Researcher: This site on rubrerythrin from Candidatus Competibacteraceae mixes acidic and basic side chains with leucines and valines, while nearby loops add aromatic rings. A binder has to cover the greasy parts without burying charges that have no partner.

The target sequence is: MTTLVTLEELLAYAQTMEEEAVERYQELTDLMEVHHQKEIAQLFRTMAQIESKHVDKVAGLAADRDLPHLAPWEHQWLDADSPESVPIGQERYQMSPQQALLLVLGCEERARDFYQSVVDSSPDPAIRQMAAEFAEEERQHAQLLRDWLARLPPDAGKKAGRVDLDEPLAQD

The starting design, a helical minibinder of 66 residues, is: SREYEIEMNRLENQLADSLLQIIVLKEMMRTAGGETRARMEAEVAALRERVAELQRQIAELEAAHQ

Backbone model:
């Protein structure tokens, strides 16, 4: 384990997070389209496009570098947010637009928090500057998602529920 | 036609179920490690192949209905 993030580790984290974000937004786009949620599907499609450009940007910054492979357990300091706090409906394994927005908002905030931790801890001004730029991008994405979440109609008939993320499809 | 609507609904339900499973598994993988995480990764990979196949079938059904 490293106590300080190197440039190569920062770029490896960014690459992983941006690639996962593209996939997540594409999956949510497709899910919202199947449920005929056209406005939210278009938002997520746009976000997937934005994150894909970030993938290209990070790939450019990583050119000529040998990036480490980051194992998922090396991100343990990012586990502050519990998946059980995401309100996802369970009765038909459906995800409302509100639940989808809360899911991706959590992902954007976790990424911002990681980059901010690099800003706060790195002795290297170049690393701090790059992480600050990444953190600002995540902050802007989070704010856009919060604005959309605030514009959703109140759902008095919505079943209040949490996604049961403690029961994976296959255990053991 | 009704036959188109029945088959499209069947495919779309299977697609939505597969997509939701991917999304849920990936959230659970954030806190999973070792063998449990490896199983979830394999499930996600299999579900992605199923999603791609379902999407292809939907596109073919749409094209045939046009």
């Amino acid at each position: 384990m490293t106590t300080l993030v190197t440039l190569e580790e920062l770029l490896a984290y960014a690459q992983t997070m941006e690639e996962e974000a593209v996939e997540r937004y594409q999956e949510l786009t497709d899910l919202m389209e199947v449920h005929h949620q056209k406005e939210i599907a278009q938002l997520f499609r746009t976000m997937a496009q934005i994150e894909s450009k970030h993938v290209d940007k990070v790939a450019g910054l990583a050119a000529d570098r040998d990036l480490p492979h980051l194992a998922p357990w090396e991100h343990q300091w990012l586990d502050a947010d519990s998946p059980e706090s995401v309100p996802i409906g369970q009765e038909r394994y459906q995800m409302s637009p509100q639940q989808a927005l809360l899911l991706v908002l959590g992902c954007e905030e976790r990424a911002r928090d990681f980059y901010q931790s690099v800003v706060d801890s790195s002795p290297d001004p170049a690393i701090r500057q790059m992480a600050a730029e990444f953190a600002e991008e995540e902050r802007q994405h989070a704010q856009l998602l919060r604005d959309w979440l605030a514009r959703l109609p109140p759902d008095a008939g919505k079943k209040a529920g949490r996604v049961d993320l403690d029961e994976p499809l296959a255990q053991d | 036609s009704r036959e188109y609507e029945i088959e499209m609904n069947r495919l779309e339900n299977q697609l939505a179920d597969s997509l939701l499973q991917i999304i849920v598994l990936k959230e659970m993988m954030r806190t999973a490690g070792g063998e449990t995480r490896a199983r979830m990764e394999a499930e996600v990979a299999a579900l992605r192949e199923r999603v791609a196949e379902l999407q292809r079938q939907i596109a073919e059904l749409e094209a045939a209905h046009q």

How do the two meet?

Modeller: The structures and binding changes discussed here are all computed, not measured. On binder helix 1, L15, L19, L20, I22 and I23 lie against a target surface that includes L28, L31, V34 and M95. Binder K26, with R48 from helix 2, pairs with target E23 and E27, while the binder's own E27 pairs with target R110. Each mutant is compared with the template, meaning the best design so far.

Researcher: What does L19Y do, on helix 1?

Modeller: Predicted affinity decreases sharply. Binder L19 rests on target D30 and L31, and with tyrosine there the model cannot place the binder reliably. The larger, polar-tipped ring may not fit where leucine does.

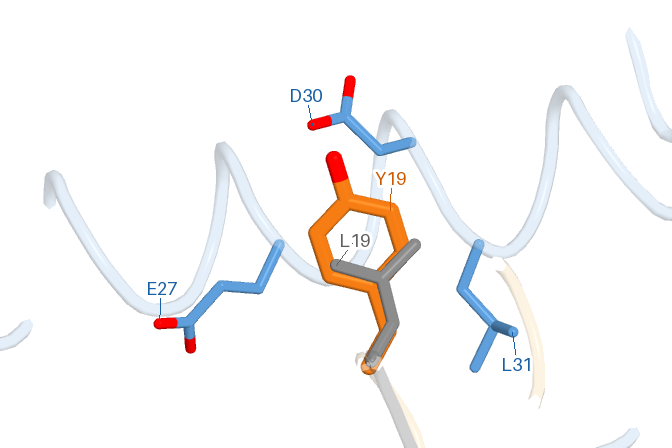
Binder L19Y overlaid on the template's pose near target E27, D30 and L31, with the old side chain gray, the new one orange and target residues blue. Each close-up shows one of several predicted models, with close polar atoms joined by dashes; the text counts only contacts that most of the models share.

Researcher: And R37Q, on helix 2?

Modeller: Predicted binding is about the same. Arginine touches target P72, whereas glutamine touches the neighbouring W73. The binder shifts and its E27 gains contact with target I88, but the exchange brings no net benefit, so R37 stays.

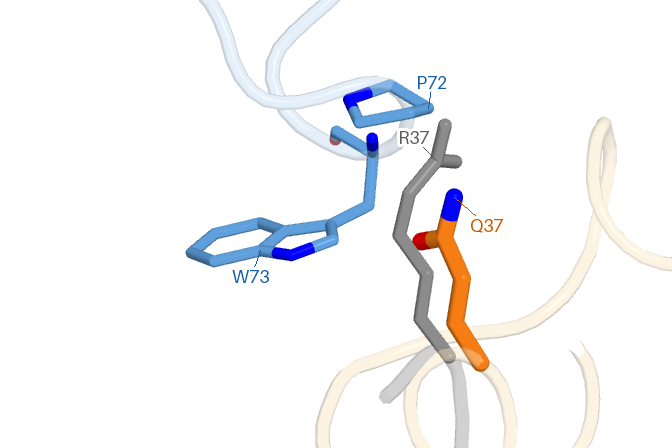
Binder R37Q beside target P72 and W73.

Researcher: How does E27L fare?

Modeller: This mutant is predicted to bind worse. The binder's glutamate lies against target L103 and forms a salt bridge with R110. Leucine might suit the first partner but cannot pair with the second, a plausible cause of the loss, though the mutant's placement is uncertain.

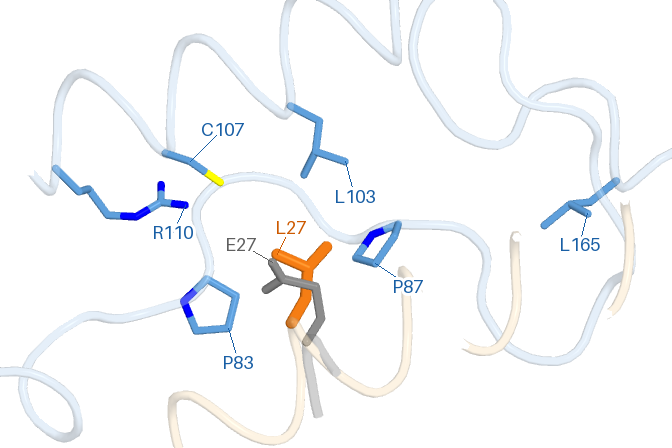
Binder E27L with target residues including L103, C107 and R110.

Researcher: What about L15W?

Modeller: It is less likely to bind, by the model. Leucine contacts target V34; tryptophan keeps that contact and also reaches target D30 as the binder shifts. Touching more surface does not help here, perhaps because the bulky ring disturbs how the helix sits.

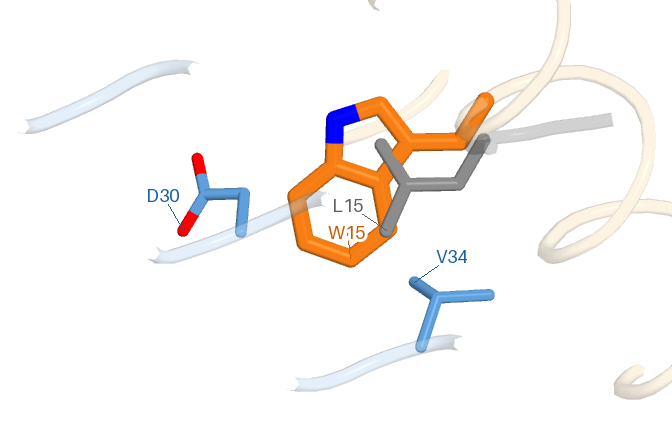
Binder L15W beside target D30 and V34.

Researcher: What happens with I23H/Q55R, one mutation on each helix?

Modeller: There is a large decrease in predicted affinity. In the template, I23 sits against target E27 and L28, and Q55 hydrogen-bonds to target D30. The mutant has no dependable bound arrangement. Either a polar ring in the hydrophobic contact or an altered hydrogen-bond partner could be responsible.

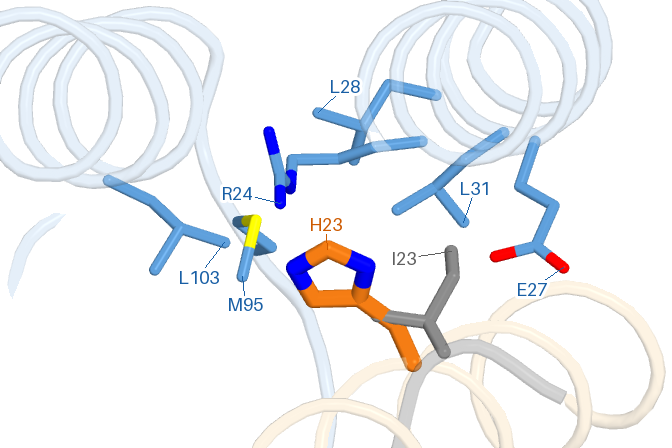
Binder I23H among target residues including E27, L28, L31 and L103.

Researcher: What does the model make of A16H?

Modeller: Predicted affinity is essentially unchanged, and the mutation is not kept. Alanine only grazes target L31, V34 and H35. In a shifted pose, histidine contacts target L31, H35 and Q94 and hydrogen-bonds to H35 and the Y93 backbone. The cost of stripping water from these polar groups may cancel the gain.

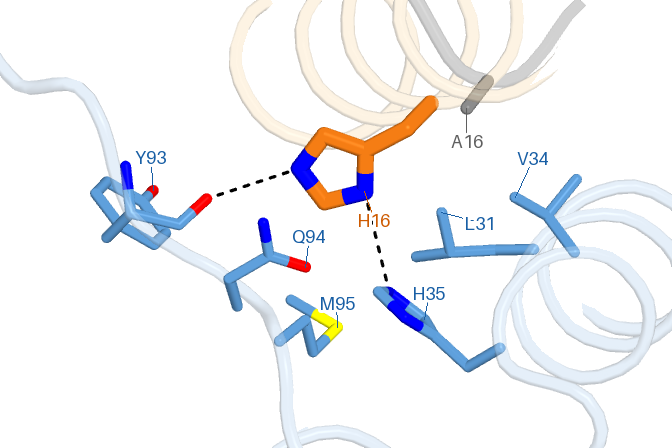
Binder A16H with target residues including L31, H35, Y93 and Q94.

Researcher: And T31S, on helix 1?

Modeller: The mutant is about as likely to bind as the template, by the model. Threonine brushes target D79, while serine makes no lasting contact. The binder moves and its R37 picks up target W73, without evident benefit. The starting design remains the template.

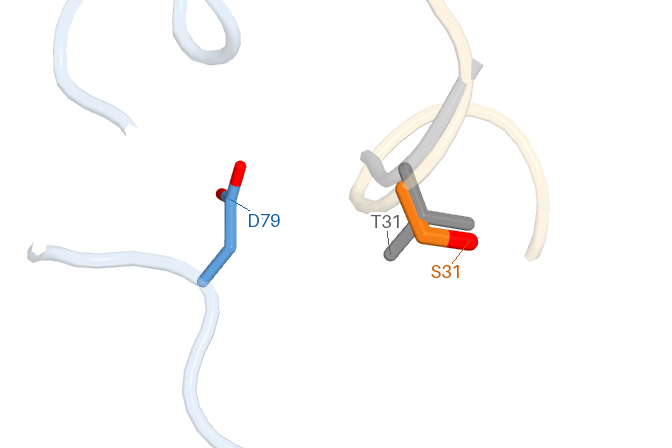
Binder T31S near target D79.

Researcher: How about L19H?

Modeller: It is predicted to bind far worse. Leucine's fit against target D30 and L31 gives way to a complex too uncertain to interpret. Together with the tyrosine result, this suggests that the position prefers an aliphatic side chain to a ring bearing polar atoms.

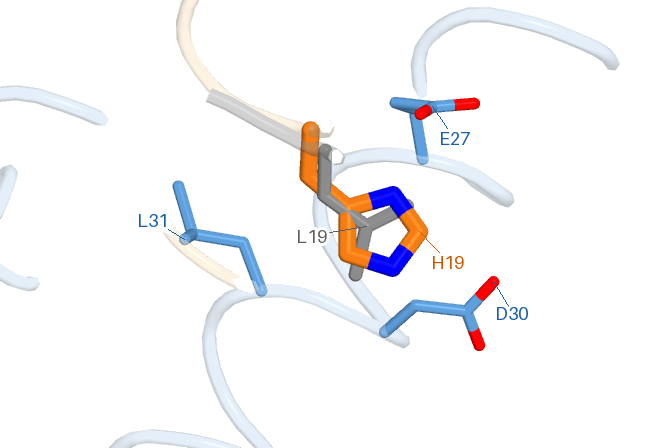
Binder L19H beside target E27, D30 and L31.

Researcher: What comes of I23Y/E27A?

Modeller: Predicted affinity decreases, and the binder's position becomes unclear. A large ring replaces the isoleucine that meets target E27 and L28, while alanine removes the acid that pairs with target R110. Crowding and the missing charge are both plausible causes, and this mutant cannot separate them.

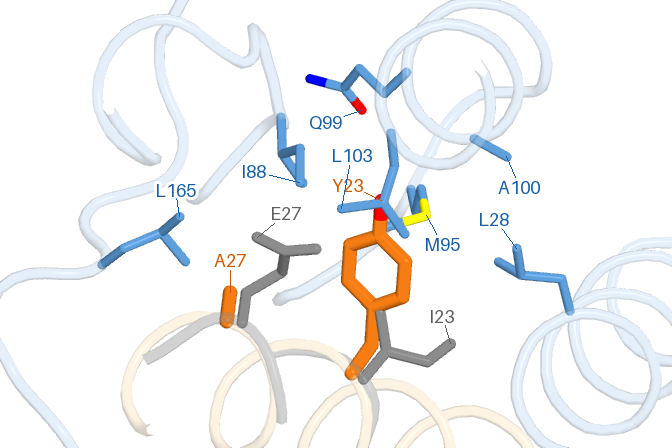
Binder I23Y/E27A overlaid on the template's pose, with target residues including L28, I88, M95 and L103.

Researcher: And Q21R/R30W, both on helix 1?

Modeller: Predicted affinity increases greatly, and this mutant becomes the template. Binder R30 lies against target R110, putting two positive charges together. Tryptophan contacts both R110 and target P72, so it probably relieves repulsion while offering a flat ring that suits arginine and proline. Binder Q21 has no stable partner, and R21 just reaches target I88. As the pose shifts, binder R37 moves from target P72 to W73, and binder I22 leaves target E27. The chemistry points toward W30, but neither mutation is tested alone, so the gain belongs to the pair.

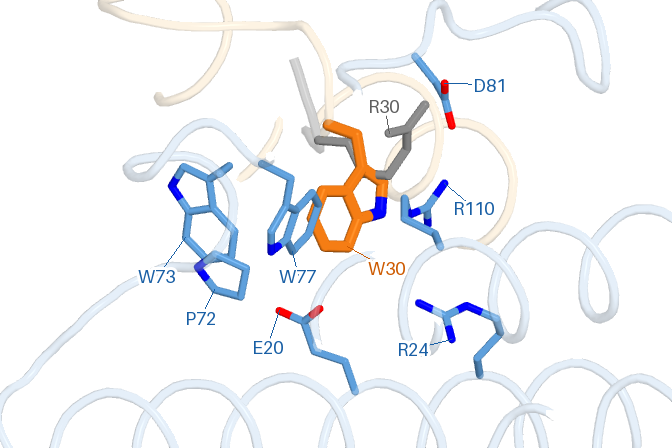
Binder R30W with target residues including P72, W73, W77 and R110.

Researcher: What does M29A do to this template?

Modeller: It makes binding less likely, by the model. Neither methionine nor alanine holds a contact with the target. Next door, however, binder W30 trades target R110 for E20, while binder I22 regains target E27. The methionine may act indirectly, by helping to position the tryptophan.

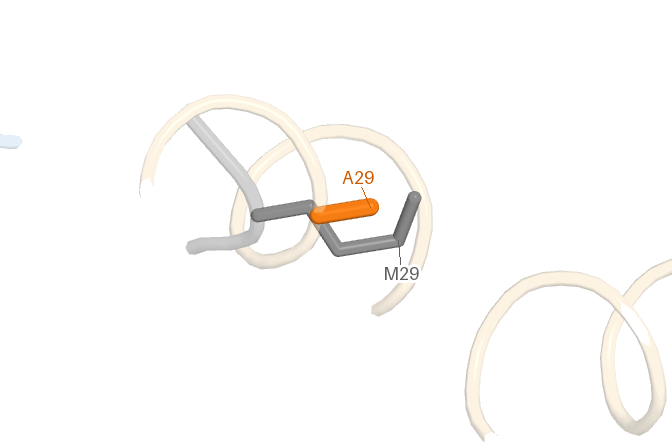
Binder M29A, with no target residue close enough to be drawn.

Researcher: How does K26Y/M28T compare?

Modeller: The pair is predicted to bind much worse, with no trustworthy docking arrangement. Binder K26 forms salt bridges with target E23 and E27, which neutral tyrosine cannot replace. Binder M28 has no regular target contact in this template, so the lysine is the likelier cause, although threonine could also weaken the helix.

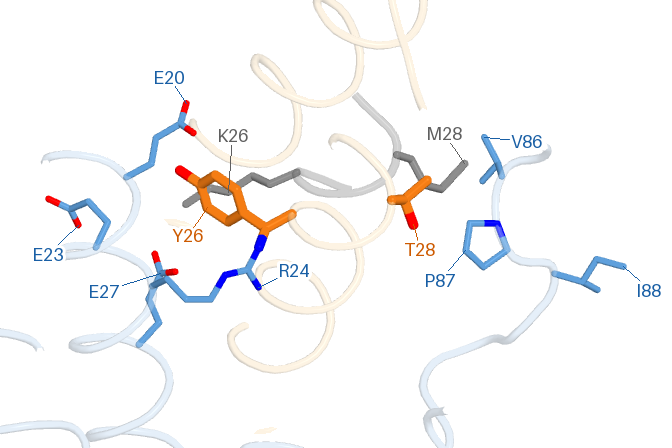
Binder K26Y/M28T with target residues including E23, E27, V86 and I88.

Researcher: What about I23N/R37K?

Modeller: Predicted affinity falls steeply, and the model finds no convincing placement. Asparagine puts a polar amide where isoleucine meets target E27 and L28. Lysine keeps the charge of the arginine that rests on target W73, but lacks its flat end group. The first mutation seems more disruptive, though their effects are not separated.

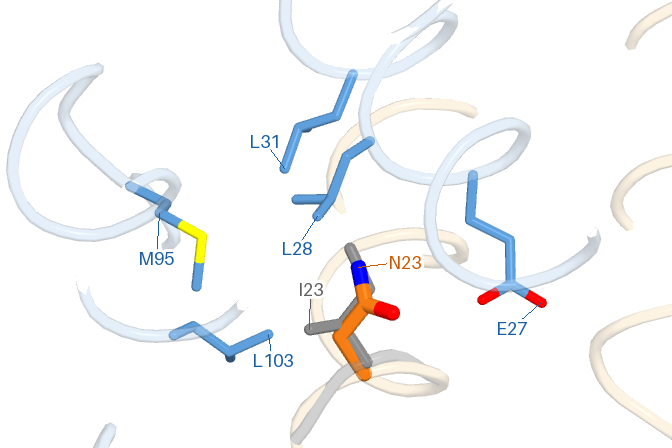
Binder I23N overlaid on the template's pose near target E27, L28, L31, M95 and L103.

Researcher: And I23E/Q55M?

Modeller: By the model, this mutant is far less likely to bind, and its contacts cannot be read reliably. Glutamate would bring a negative charge beside target E27 and the nonpolar L28, while methionine gives up glutamine's hydrogen bond to target D30. Either could hurt.

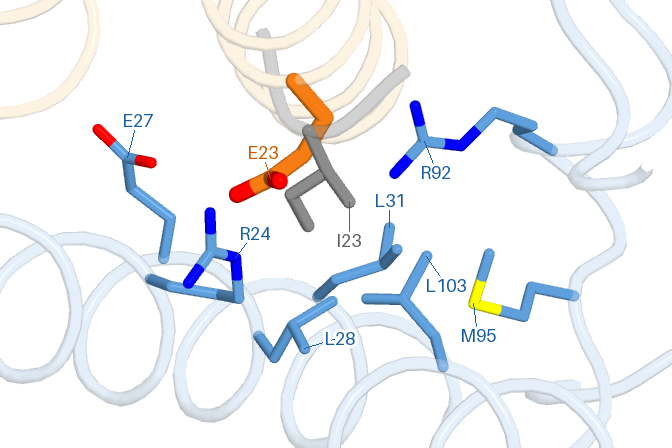
Binder I23E among target residues including R24, E27, L28 and L103.

Researcher: What does T31S do on the current template?

Modeller: Here it is predicted to bind better, and it is carried forward. Threonine now leans on target P83, whereas serine only skims target S82. Dropping a methyl group may ease the fit against this loop, but the contacts do not settle the reason. The same mutation is neutral in the starting design, so its effect depends on the surrounding sequence.

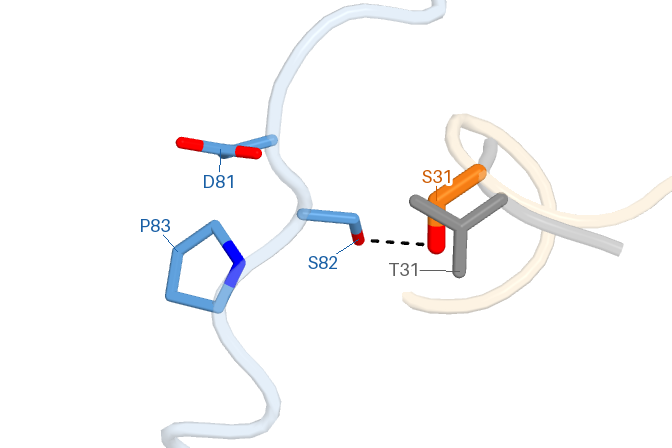
Binder T31S beside target D81, S82 and P83.

Researcher: How does D17L turn out?

Modeller: Predicted affinity decreases. Aspartate has no consistent target partner, and leucine makes only glancing contact with target E91. Farther along, binder W30 loses a contact with target W73. The leucine may find little nonpolar surface to cover, but the link to that distant change is unclear.

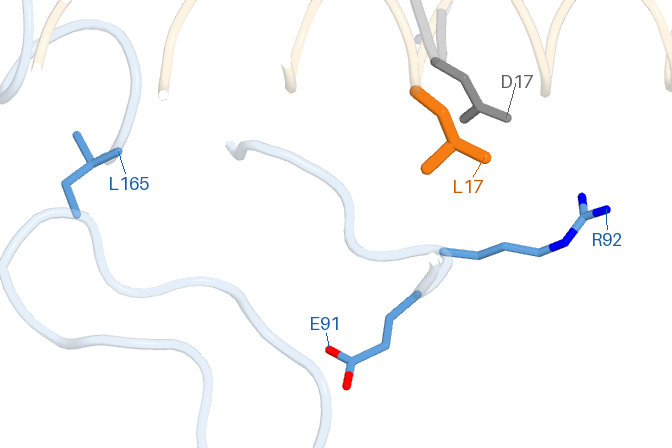
Binder D17L near target E91, R92 and L165.

Researcher: And R21I?

Modeller: The model predicts worse binding. In this template the arginine lies against target I88, and isoleucine makes no lasting contact, presumably because it is too short to reach. The salt bridge that binder E27 now makes with target R24 also disappears. R21 stays.

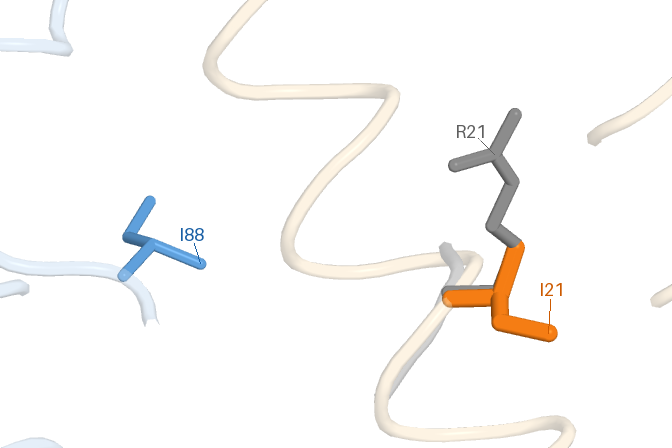
Binder R21I near target I88.

Researcher: What does E27D do?

Modeller: Predicted affinity increases, making this mutant the template. The binder's glutamate pairs with target R24 and R110 and touches L103. Aspartate gives up R24 but keeps the other two, and binder I23 now reaches target L103 as well. The shorter acid may let the helix settle closer while preserving the charge that leucine and alanine remove.

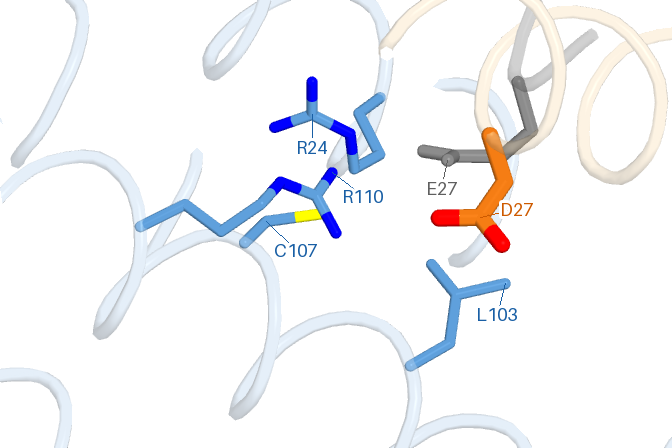
Binder E27D with target R24, L103, C107 and R110.

Researcher: Which design is best overall?

Modeller: The one carrying Q21R/E27D/R30W/T31S. It is predicted to bind far better than the starting design, and its interface is modelled with confidence.

Its sequence is: SREYEIEMNRLENQLADSLLRIIVLKDMMWSAGGETRARMEAEVAALRERVAELQRQIAELEAAHQ

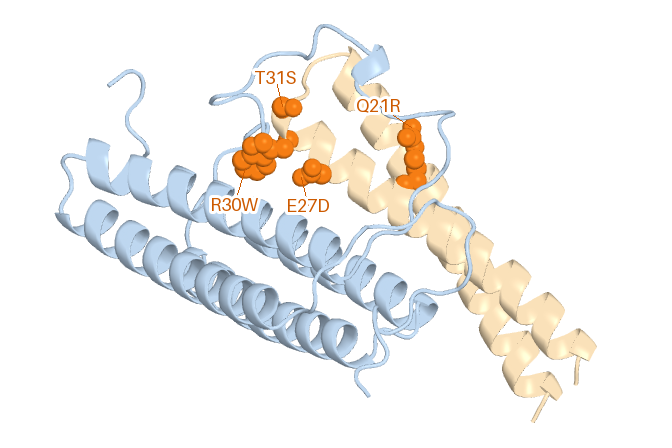
The whole final complex, with the target pale blue, the binder pale orange and side chains that differ from the start as orange spheres.

Researcher: So what does this target want from a binder?

Modeller: The predictions favor an aliphatic face on helix 1: binder L15 on target V34, L19 on target D30 and L31, L20 on target M95, and I23 among target L28, L31 and L103. Around it they favor matched polar partners: binder K26 and R48 facing target E23 and E27, a short acid at binder position 27 facing target R110, and binder Q55 hydrogen-bonding to target D30. Binder L20 and R48 are never mutated, so their roles rest on contacts alone.

Toward the target's loops, the favored combination puts binder W30 against target W73, W77 and R110, with the long binder R21 reaching target I88. In that setting the binder does best with serine at 31 and methionine retained at 29.

The predictions argue against polar rings at binder position 19, tryptophan at 15, leucine at 17, isoleucine at 21 and removal of the acid at 27. Replacing binder I23 with polar or aromatic residues, removing the charge at 26 and leaving a positive charge at 30 also look unfavorable, though that evidence comes only from paired mutations.